User: The target is an HPt domain-containing protein from Mesorhizobium.

Target sequence: MDVAQDALDKLLDLIGGDQDSLAELIESFLEESTLLVEQMRRAAESGDRSGLGRAAHTLKSSARDFGANQLSALCAAMEQSCRASMPGGAATEVELIADACDRVSGDLSSRLADLKRGGQPNEHRIGDTTT

Starting nanobody, numbered sequentially: QVQLVETGGGLVQAGGSLRLSCVASGGTFDDQIAGWFRQAPGKERDFVAGIVSPAGYIYYQDSVKGRFTISRDNAKNTVYLQMNSLKPEDTAVYYCKALVSPYDDDDDDDDVWGRGTLVTVSS

Modelled complex:
């Protein structure tokens, strides 16, 4: 349940129905999310509160665009915690974010493979991809 | 709760320009995906333009490319559509659609449609 069932259909609509563009967005997310998690790790290790909060904010927004609601919620909690002070459990929370990000990346990689095979979503919804 | 309100529509001569605004209330765009759609009388709603992520990936329907520009100003919580070189076939109700981050902690993360603003282009 890491990527909402209808999220890619909604995203596809907002980019004009171009499946090649959707594939490019997925590829960009897979790369960006890896970089953002590494940025969070470095910020947590160095005590960089504002850097941790900014990276969490960016991943929150990107995850939401793909319907990765649990990942987005974890990032939102991290962002909020960083407003008050450096969270004492930052390294632990970053690893929870990393684990959720790995699951989302697995889901999106599977969908990317389907797009490259010329797979076609149903007119109303993507097929059964429930968790 | 979260609402999108479009403004800036109206009557304009062919060749003219209009700028549409979509303002969010009850939430923030926060670099979320947003787009513009239009519905001509008797037609289905069609994609016009979309803007994705902080990197600003931008997509346009072929018929508006080079004439329309989508943009976003997060400080004003607003998404824009600048429409230049308007043609009578651009006549439609224009709708904003976006995924908006609610100010409320409730997990209401579906995308939202605006009410629409009418654009009429006279020859």
């Amino acid at each position: 349940m890491d990527v909402a069932q209808d999220a890619l259909d909604k995203l596809l609509d907002l980019i004009g129905g171009d499946q090649d563009s959707l594939a490019e967005l997925i590829e960009s997310f897979l790369e960006e999310s890896t970089l953002l998690v590494e940025q969070m790790r470095r910020a947590a290790e160095s005590g960089d509160r504002s850097g941790l909060g900014r990276a969490a904010h960016t991943l929150k927004s990107s995850a939401r665009d793909f319907g990765a609601n649990q990942l987005s919620a974890l990032c939102a909690a991290m962002e909020q915690s960083c407003r008050a002070s450096m969270p004492g459990g930052a390294a632990t929370e970053v690893e929870l974010i990393a684990d959720a990000c790995d699951r989302v990346s697995g889901d999106l990689s599977s969908r990317l493979a389907d797009l490259k095979r010329g797979g076609q979503p149903n007119e109303h919804r993507i097929g059964d991809t429930t968790t | 709760q979260v609402q999108l309100v479009e403004t800036g529509g109206g009557l304009v001569q062919a060749g003219g320009s209009l700028r549409l605004s979509c303002v969010a209330s009850g939430g923030t765009f926060d670099d979320q995906i947003a787009g513009w759609f239009r519905q001509a009388p008797g037609k289905e709603r069609d994609f016009v333009a979309g803007i994705v992520s902080p990197a600003g990936y931008i997509y346009y329907q072929d018929s508006v490319k080079g004439r329309f520009t989508i943009s976003r100003d997060n400080a004003k919580n607003t998404v824009y559509l600048q429409m230049n070189s308007l043609k009578p076939e651009d006549t439609a109700v224009y709708y904003c659609k976006a995924l908006v981050s609610p100010y409320d902690d409730d997990d209401d993360d579906d995308d939202v449609w605006g009410r629409g603003t009418l654009v009429t282009v006279s020859s």

Reply: All structures and effects discussed here are computed, not measured by experiment.

User: Up, down, or flat: predicted binding after the nanobody mutations D30Q/G35N?

Reply: Down. In CDR1, D30Q removes the charge behind a salt bridge to target K60, while G35N adds a side chain near target L14. The variant cannot be placed reliably, so the cause is uncertain.

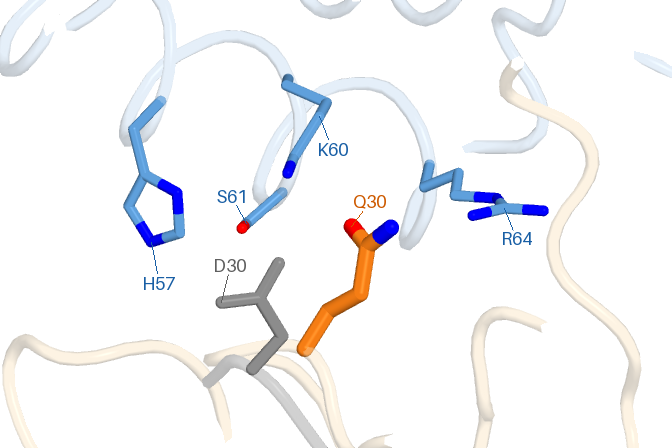
D30Q overlaid on the starting pose near target K60 and S61, with the old side chain gray, the new one orange and target residues blue. In every panel, a dashed line is a polar contact in that particular model; some don't hold up in repeat predictions, and the text doesn't count them.

User: With D30N/V52H, would the starting binder hold the target more firmly?

Reply: No, less firmly, the prediction says. Position 30 again loses its charge, and a larger, more polar histidine replaces the CDR2 valine resting against target L25. Either could matter, but no dependable pose emerges.

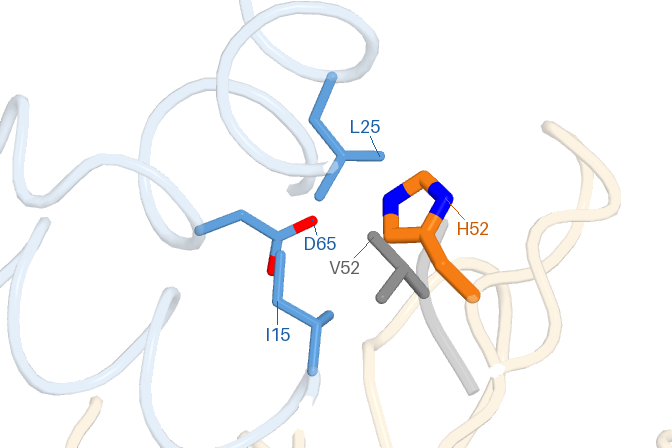
V52H beside target I15, L25 and D65.

User: What does D30N/Y59L do to the interaction?

Reply: It is predicted to loosen it. Besides neutralizing binder D30, it removes a CDR2 aromatic ring that lies against target I15 and S21. Where the leucine would sit is unresolved.

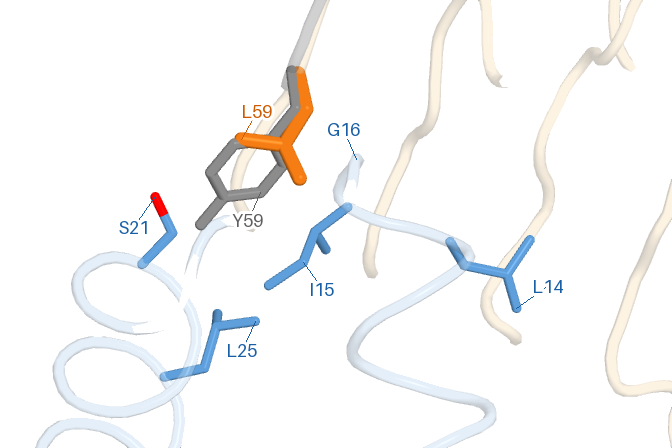
Y59L overlaid on the starting pose near target I15 and S21.

User: Is V52E/Y59T/D110M expected to increase affinity?

Reply: No, a decrease is expected. The mutations put a charge by hydrophobic target L25, shorten the side chain touching target I15, and remove the CDR3 acid paired with target K10. Without a trustworthy pose, these are only possible causes.

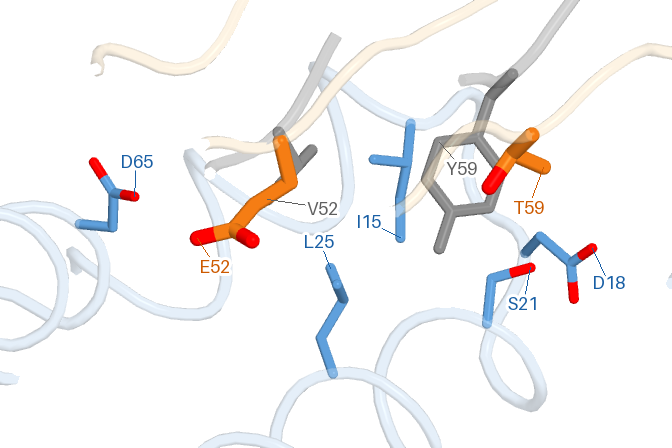
V52E and Y59T near target I15, S21 and L25.

User: Is the computed effect of G50R/Y59D/D110F on affinity positive, negative, or null?

Reply: Negative. Binder G50 and Y59 sit by target L14 and I15, a nonpolar patch that probably suits charged replacements poorly. D110F also gives up the salt bridge to target K10. The new contacts cannot be assigned confidently.

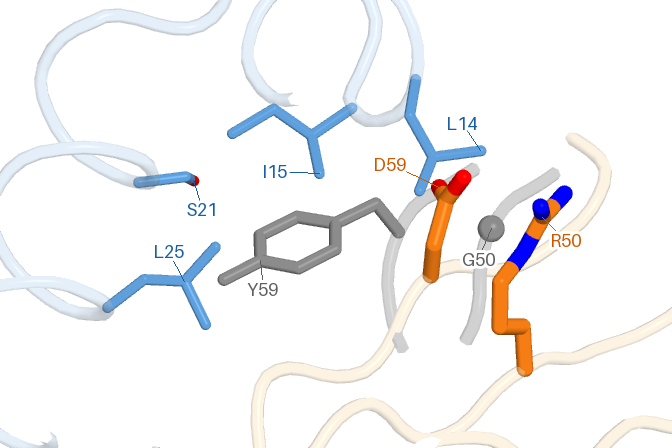
Y59D and G50R near target L14, I15 and S21.

User: Would the nanobody bind better or worse after Y59H/P102G?

Reply: Worse, by prediction, so the start remains the best design so far. Histidine may cover target I15 less well than tyrosine, and glycine may loosen CDR3 near target R64. The modelled placement is too uncertain to tell.

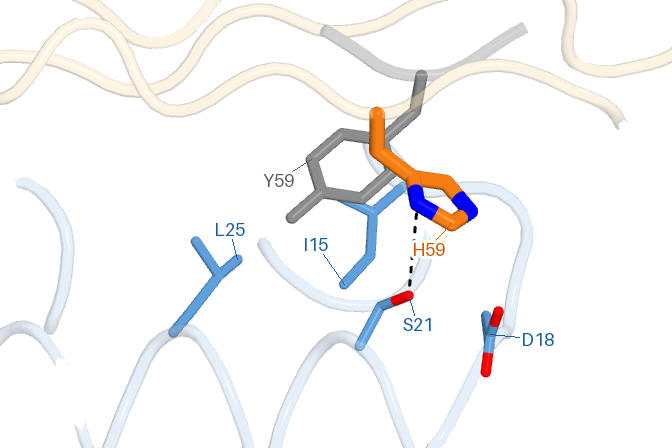
Y59H near target I15, D18 and S21.

User: Does predicted binding go up, go down, or stay flat after I33P?

Reply: Up, making this the best design so far. Proline keeps the isoleucine's packing against target L11, L14 and D65, but the backbone hydrogen bond to D65 disappears. The contacts do not explain the gain; proline may hold CDR1 in a useful shape.

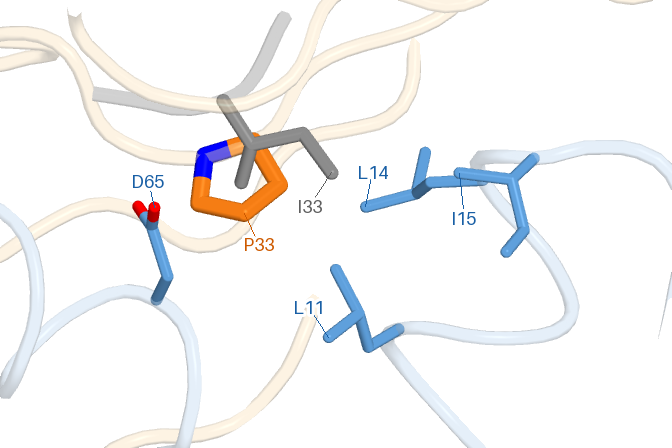
I33P beside target L11, L14 and D65.

User: Would adding P54V/D109L give a firmer hold?

Reply: Yes, a far firmer one is predicted, and both mutations carry forward. Binder P54 only grazes target S61, whereas V54 nestles among target L25, S28, F29, S62, D65 and F66. The backbones of binder S53 and V54 also gain hydrogen bonds to target D65. Filling this largely hydrophobic pocket probably matters most, since binder L109 makes no lasting contact, though neither mutation is tested alone.

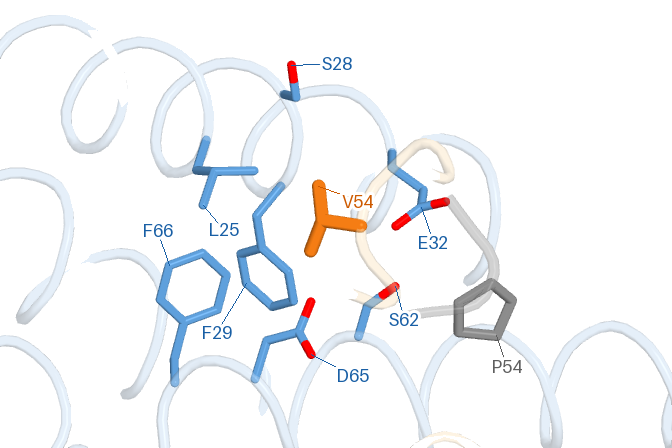
P54V among target L25, F29, D65 and F66, with the old binder overlaid on the new pose.

User: Say what G50R/S53D/P102D does to the interaction.

Reply: It loosens it greatly in the prediction, leaving no reliable pose. Binder S53 bonds through its backbone to target D65, so an aspartate there may be repelled. Arginine may also crowd target L14, while binder P102 has no stable contact to lose.

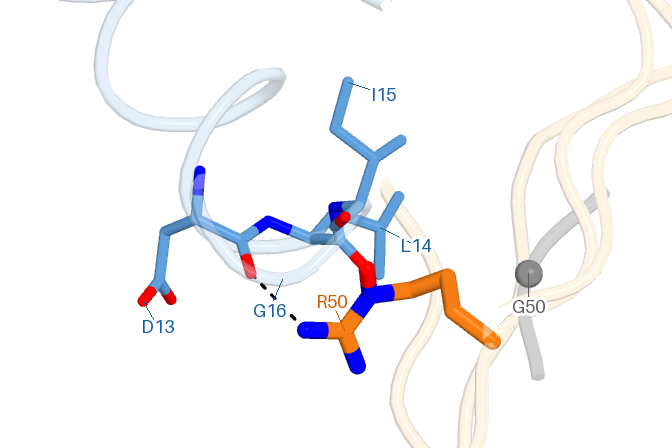
G50R near target D13, L14 and I15.

User: Should affinity be expected to rise with P33R/G50L/D110E?

Reply: No, a large drop is expected. The binder shifts, its R33 keeps target L14 but loses D65, and its L50 only brushes the nonpolar patch. Binder E110 retains the charge but not the salt bridge to target K10. New contacts, including a backbone hydrogen bond from binder A55 to target E32, apparently cannot compensate.

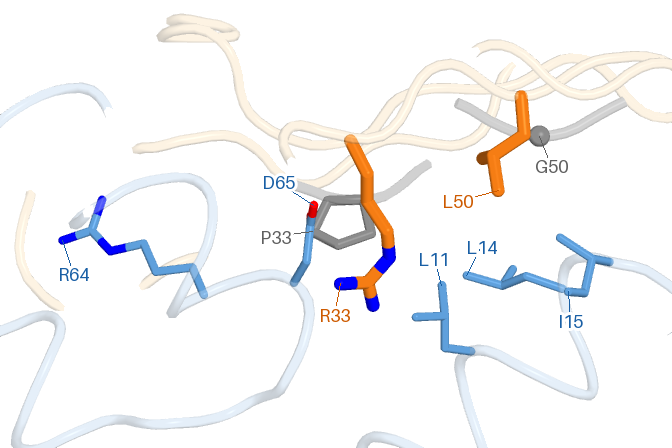
P33R and G50L near target L11, L14 and D65.

User: Is the predicted effect of Y57R/D108V positive, negative, or null?

Reply: Positive, and this becomes the best design so far. Like the tyrosine, binder R57 lies against target E24 and L25 and hydrogen-bonds to S28, but it adds a salt bridge to E24. That pairing is the likelier contributor, as binder position 108 has no persistent contact before or after.

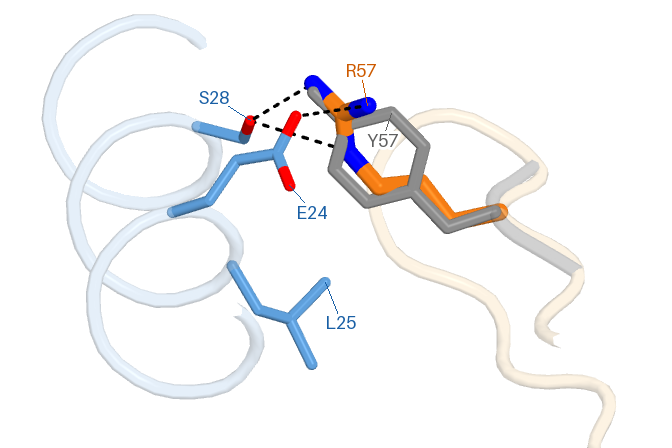
Y57R beside target E24, L25 and S28.

User: Would binding be better or worse after V54R?

Reply: Far worse, according to the prediction. The valine's pocket contacts and backbone hydrogen bond vanish, and arginine merely skims target S61. This single mutation shows how much position 54 matters; the pocket seems unable to take a long, charged side chain.

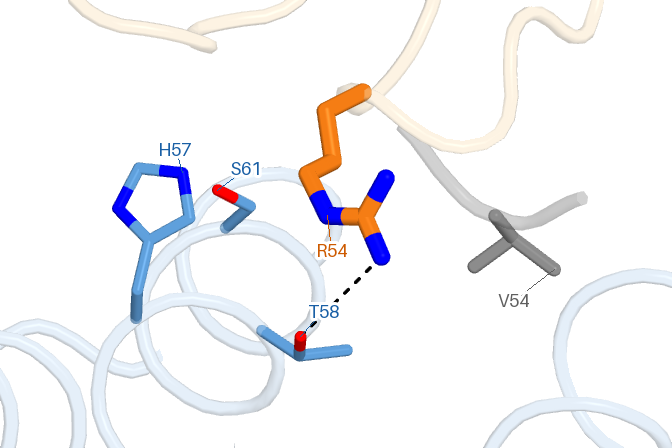
V54R near target H57, T58 and S61, with the old binder overlaid on the new pose.

User: Up, down, or flat: modelled binding after R57W/Y59L?

Reply: Sharply down. Binder W57 keeps target L25 but loses the salt bridge to E24 and the hydrogen bond to S28. Binder L59 keeps target I15 but loses S21. Binder V54 also loses its backbone bond to target D65, suggesting that the disturbance spreads along CDR2.

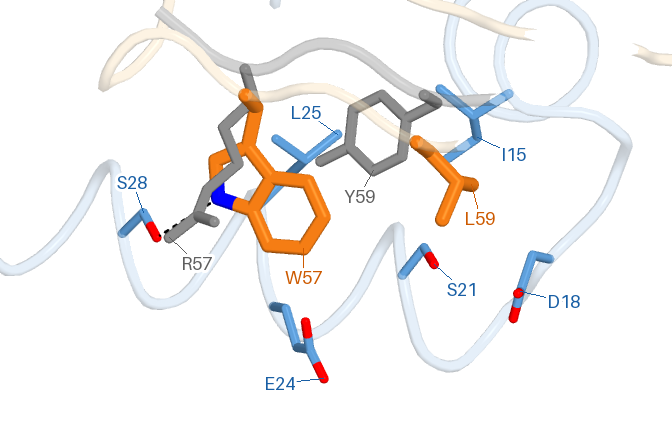
R57W and Y59L near target I15, S21, E24 and S28.

User: With S53F/V54T/R57S, would the binder hold on more firmly?

Reply: Yes, more firmly in the prediction, so all three carry forward. Binder F53 extends the serine's packing from target S61 to T58 and S62. Binder T54, similar to valine in shape, stays in the pocket and adds a hydrogen bond to target D65, and both backbone bonds survive. Together these seem to outweigh the links to target E24 and S28 lost through R57S.

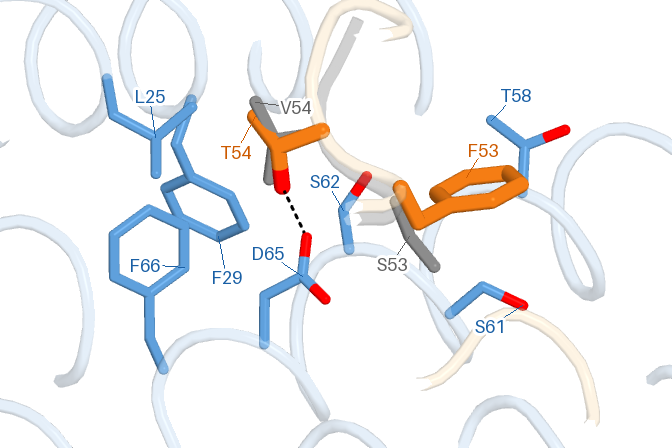
V54T and S53F among target F29, T58, S61, D65 and F66.

User: What does Q32E/L109W do to the interaction?

Reply: Nothing notable; it is predicted to hold, and neither mutation is kept. Binder E32 adds a salt bridge to its existing contact with target R64, and W109 rests against target A7, R64 and G67, where leucine makes little contact. Binder P33 loses target L11, however, which may offset the additions.

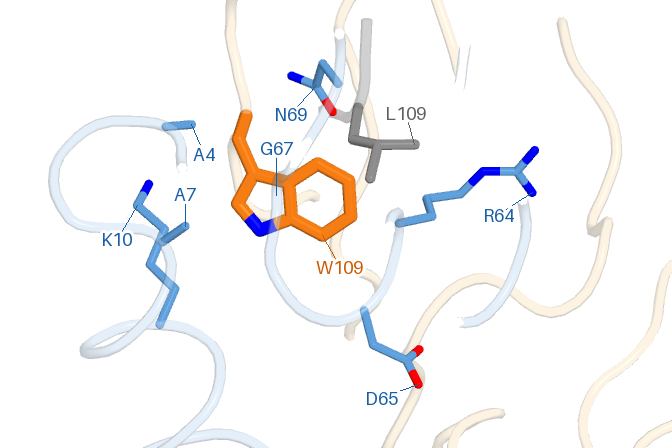
L109W near target A7, R64 and G67, with the old binder overlaid on the new pose.

User: Is V52A/Y59W/L99D expected to increase affinity?

Reply: No, a large decrease is expected. Binder A52 hardly reaches target L25, although W59 now touches it. In CDR3, D99 loses the leucine's packing against target K10 and L14. Binder K97 loses a salt bridge to target D13, while binder D110 gains one to target K10. Lost nonpolar packing is a plausible cause.

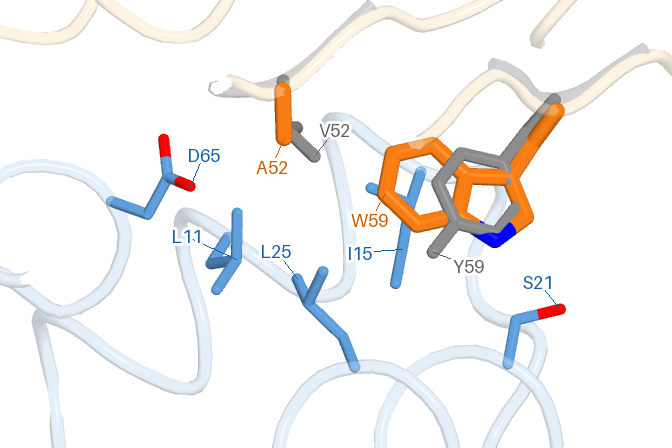
Y59W and V52A near target I15, S21 and L25.

User: Is the computed effect of F53G/T54V/S101Q on affinity positive, negative, or null?

Reply: Strongly negative. Glycine loses the ring's packing and the backbone bond to target D65, and S101Q loses a hydrogen bond to target R64. Binder V54 now contacts only target S61. Since valine fills the pocket in earlier designs, the fault may lie in its surroundings, perhaps a more flexible loop.

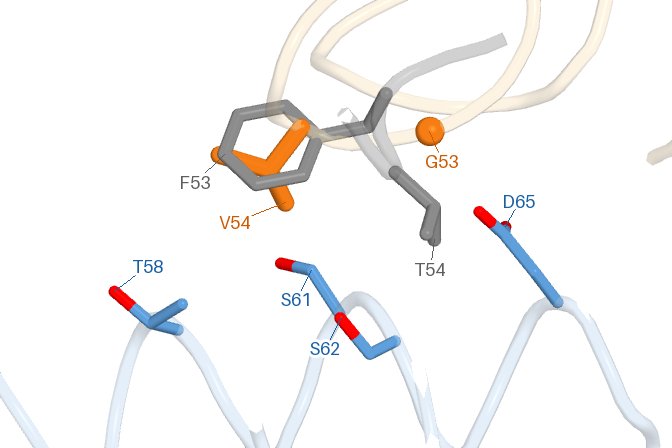
T54V and F53G near target T58, S61, S62 and D65, with the old binder overlaid on the new pose.

User: Which design is best overall?

Reply: The one carrying I33P/S53F/P54T/Y57S/D108V/D109L relative to the start. It is predicted to bind far better, with a confidently modelled interface.

Final sequence: QVQLVETGGGLVQAGGSLRLSCVASGGTFDDQPAGWFRQAPGKERDFVAGIVFTAGSIYYQDSVKGRFTISRDNAKNTVYLQMNSLKPEDTAVYYCKALVSPYDDDDVLDDVWGRGTLVTVSS

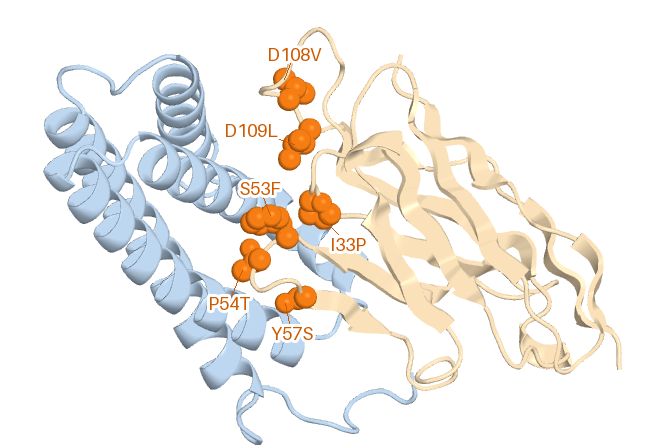
The final complex, with the target pale blue, the binder pale orange and side chains that differ from the start as orange spheres.

User: What does this target want from a binder?

Reply: The predictions favor a compact, branched threonine or valine at binder position 54, in the pocket of target L25, F29 and F66, with the backbones of 53 and 54 bonded to target D65. They also favor proline at 33 and, alongside T54, phenylalanine at 53 against target T58, S61 and S62.

Around that core, binder F47, V52, Y59 and L99 cover target L14, I15 and L25 with nonpolar surface. Binder D30 and S101 make polar contacts with target R64, and binder K97 pairs with target D13. Arginine at 57 can pair with target E24 but appears dispensable.

The predictions disfavor a long, charged residue at 54. Less certainly, because these mutations come in combinations, they disfavor bulk at 50, glycine or aspartate at 53, neutralizing D30, and replacing V52, Y59 or L99.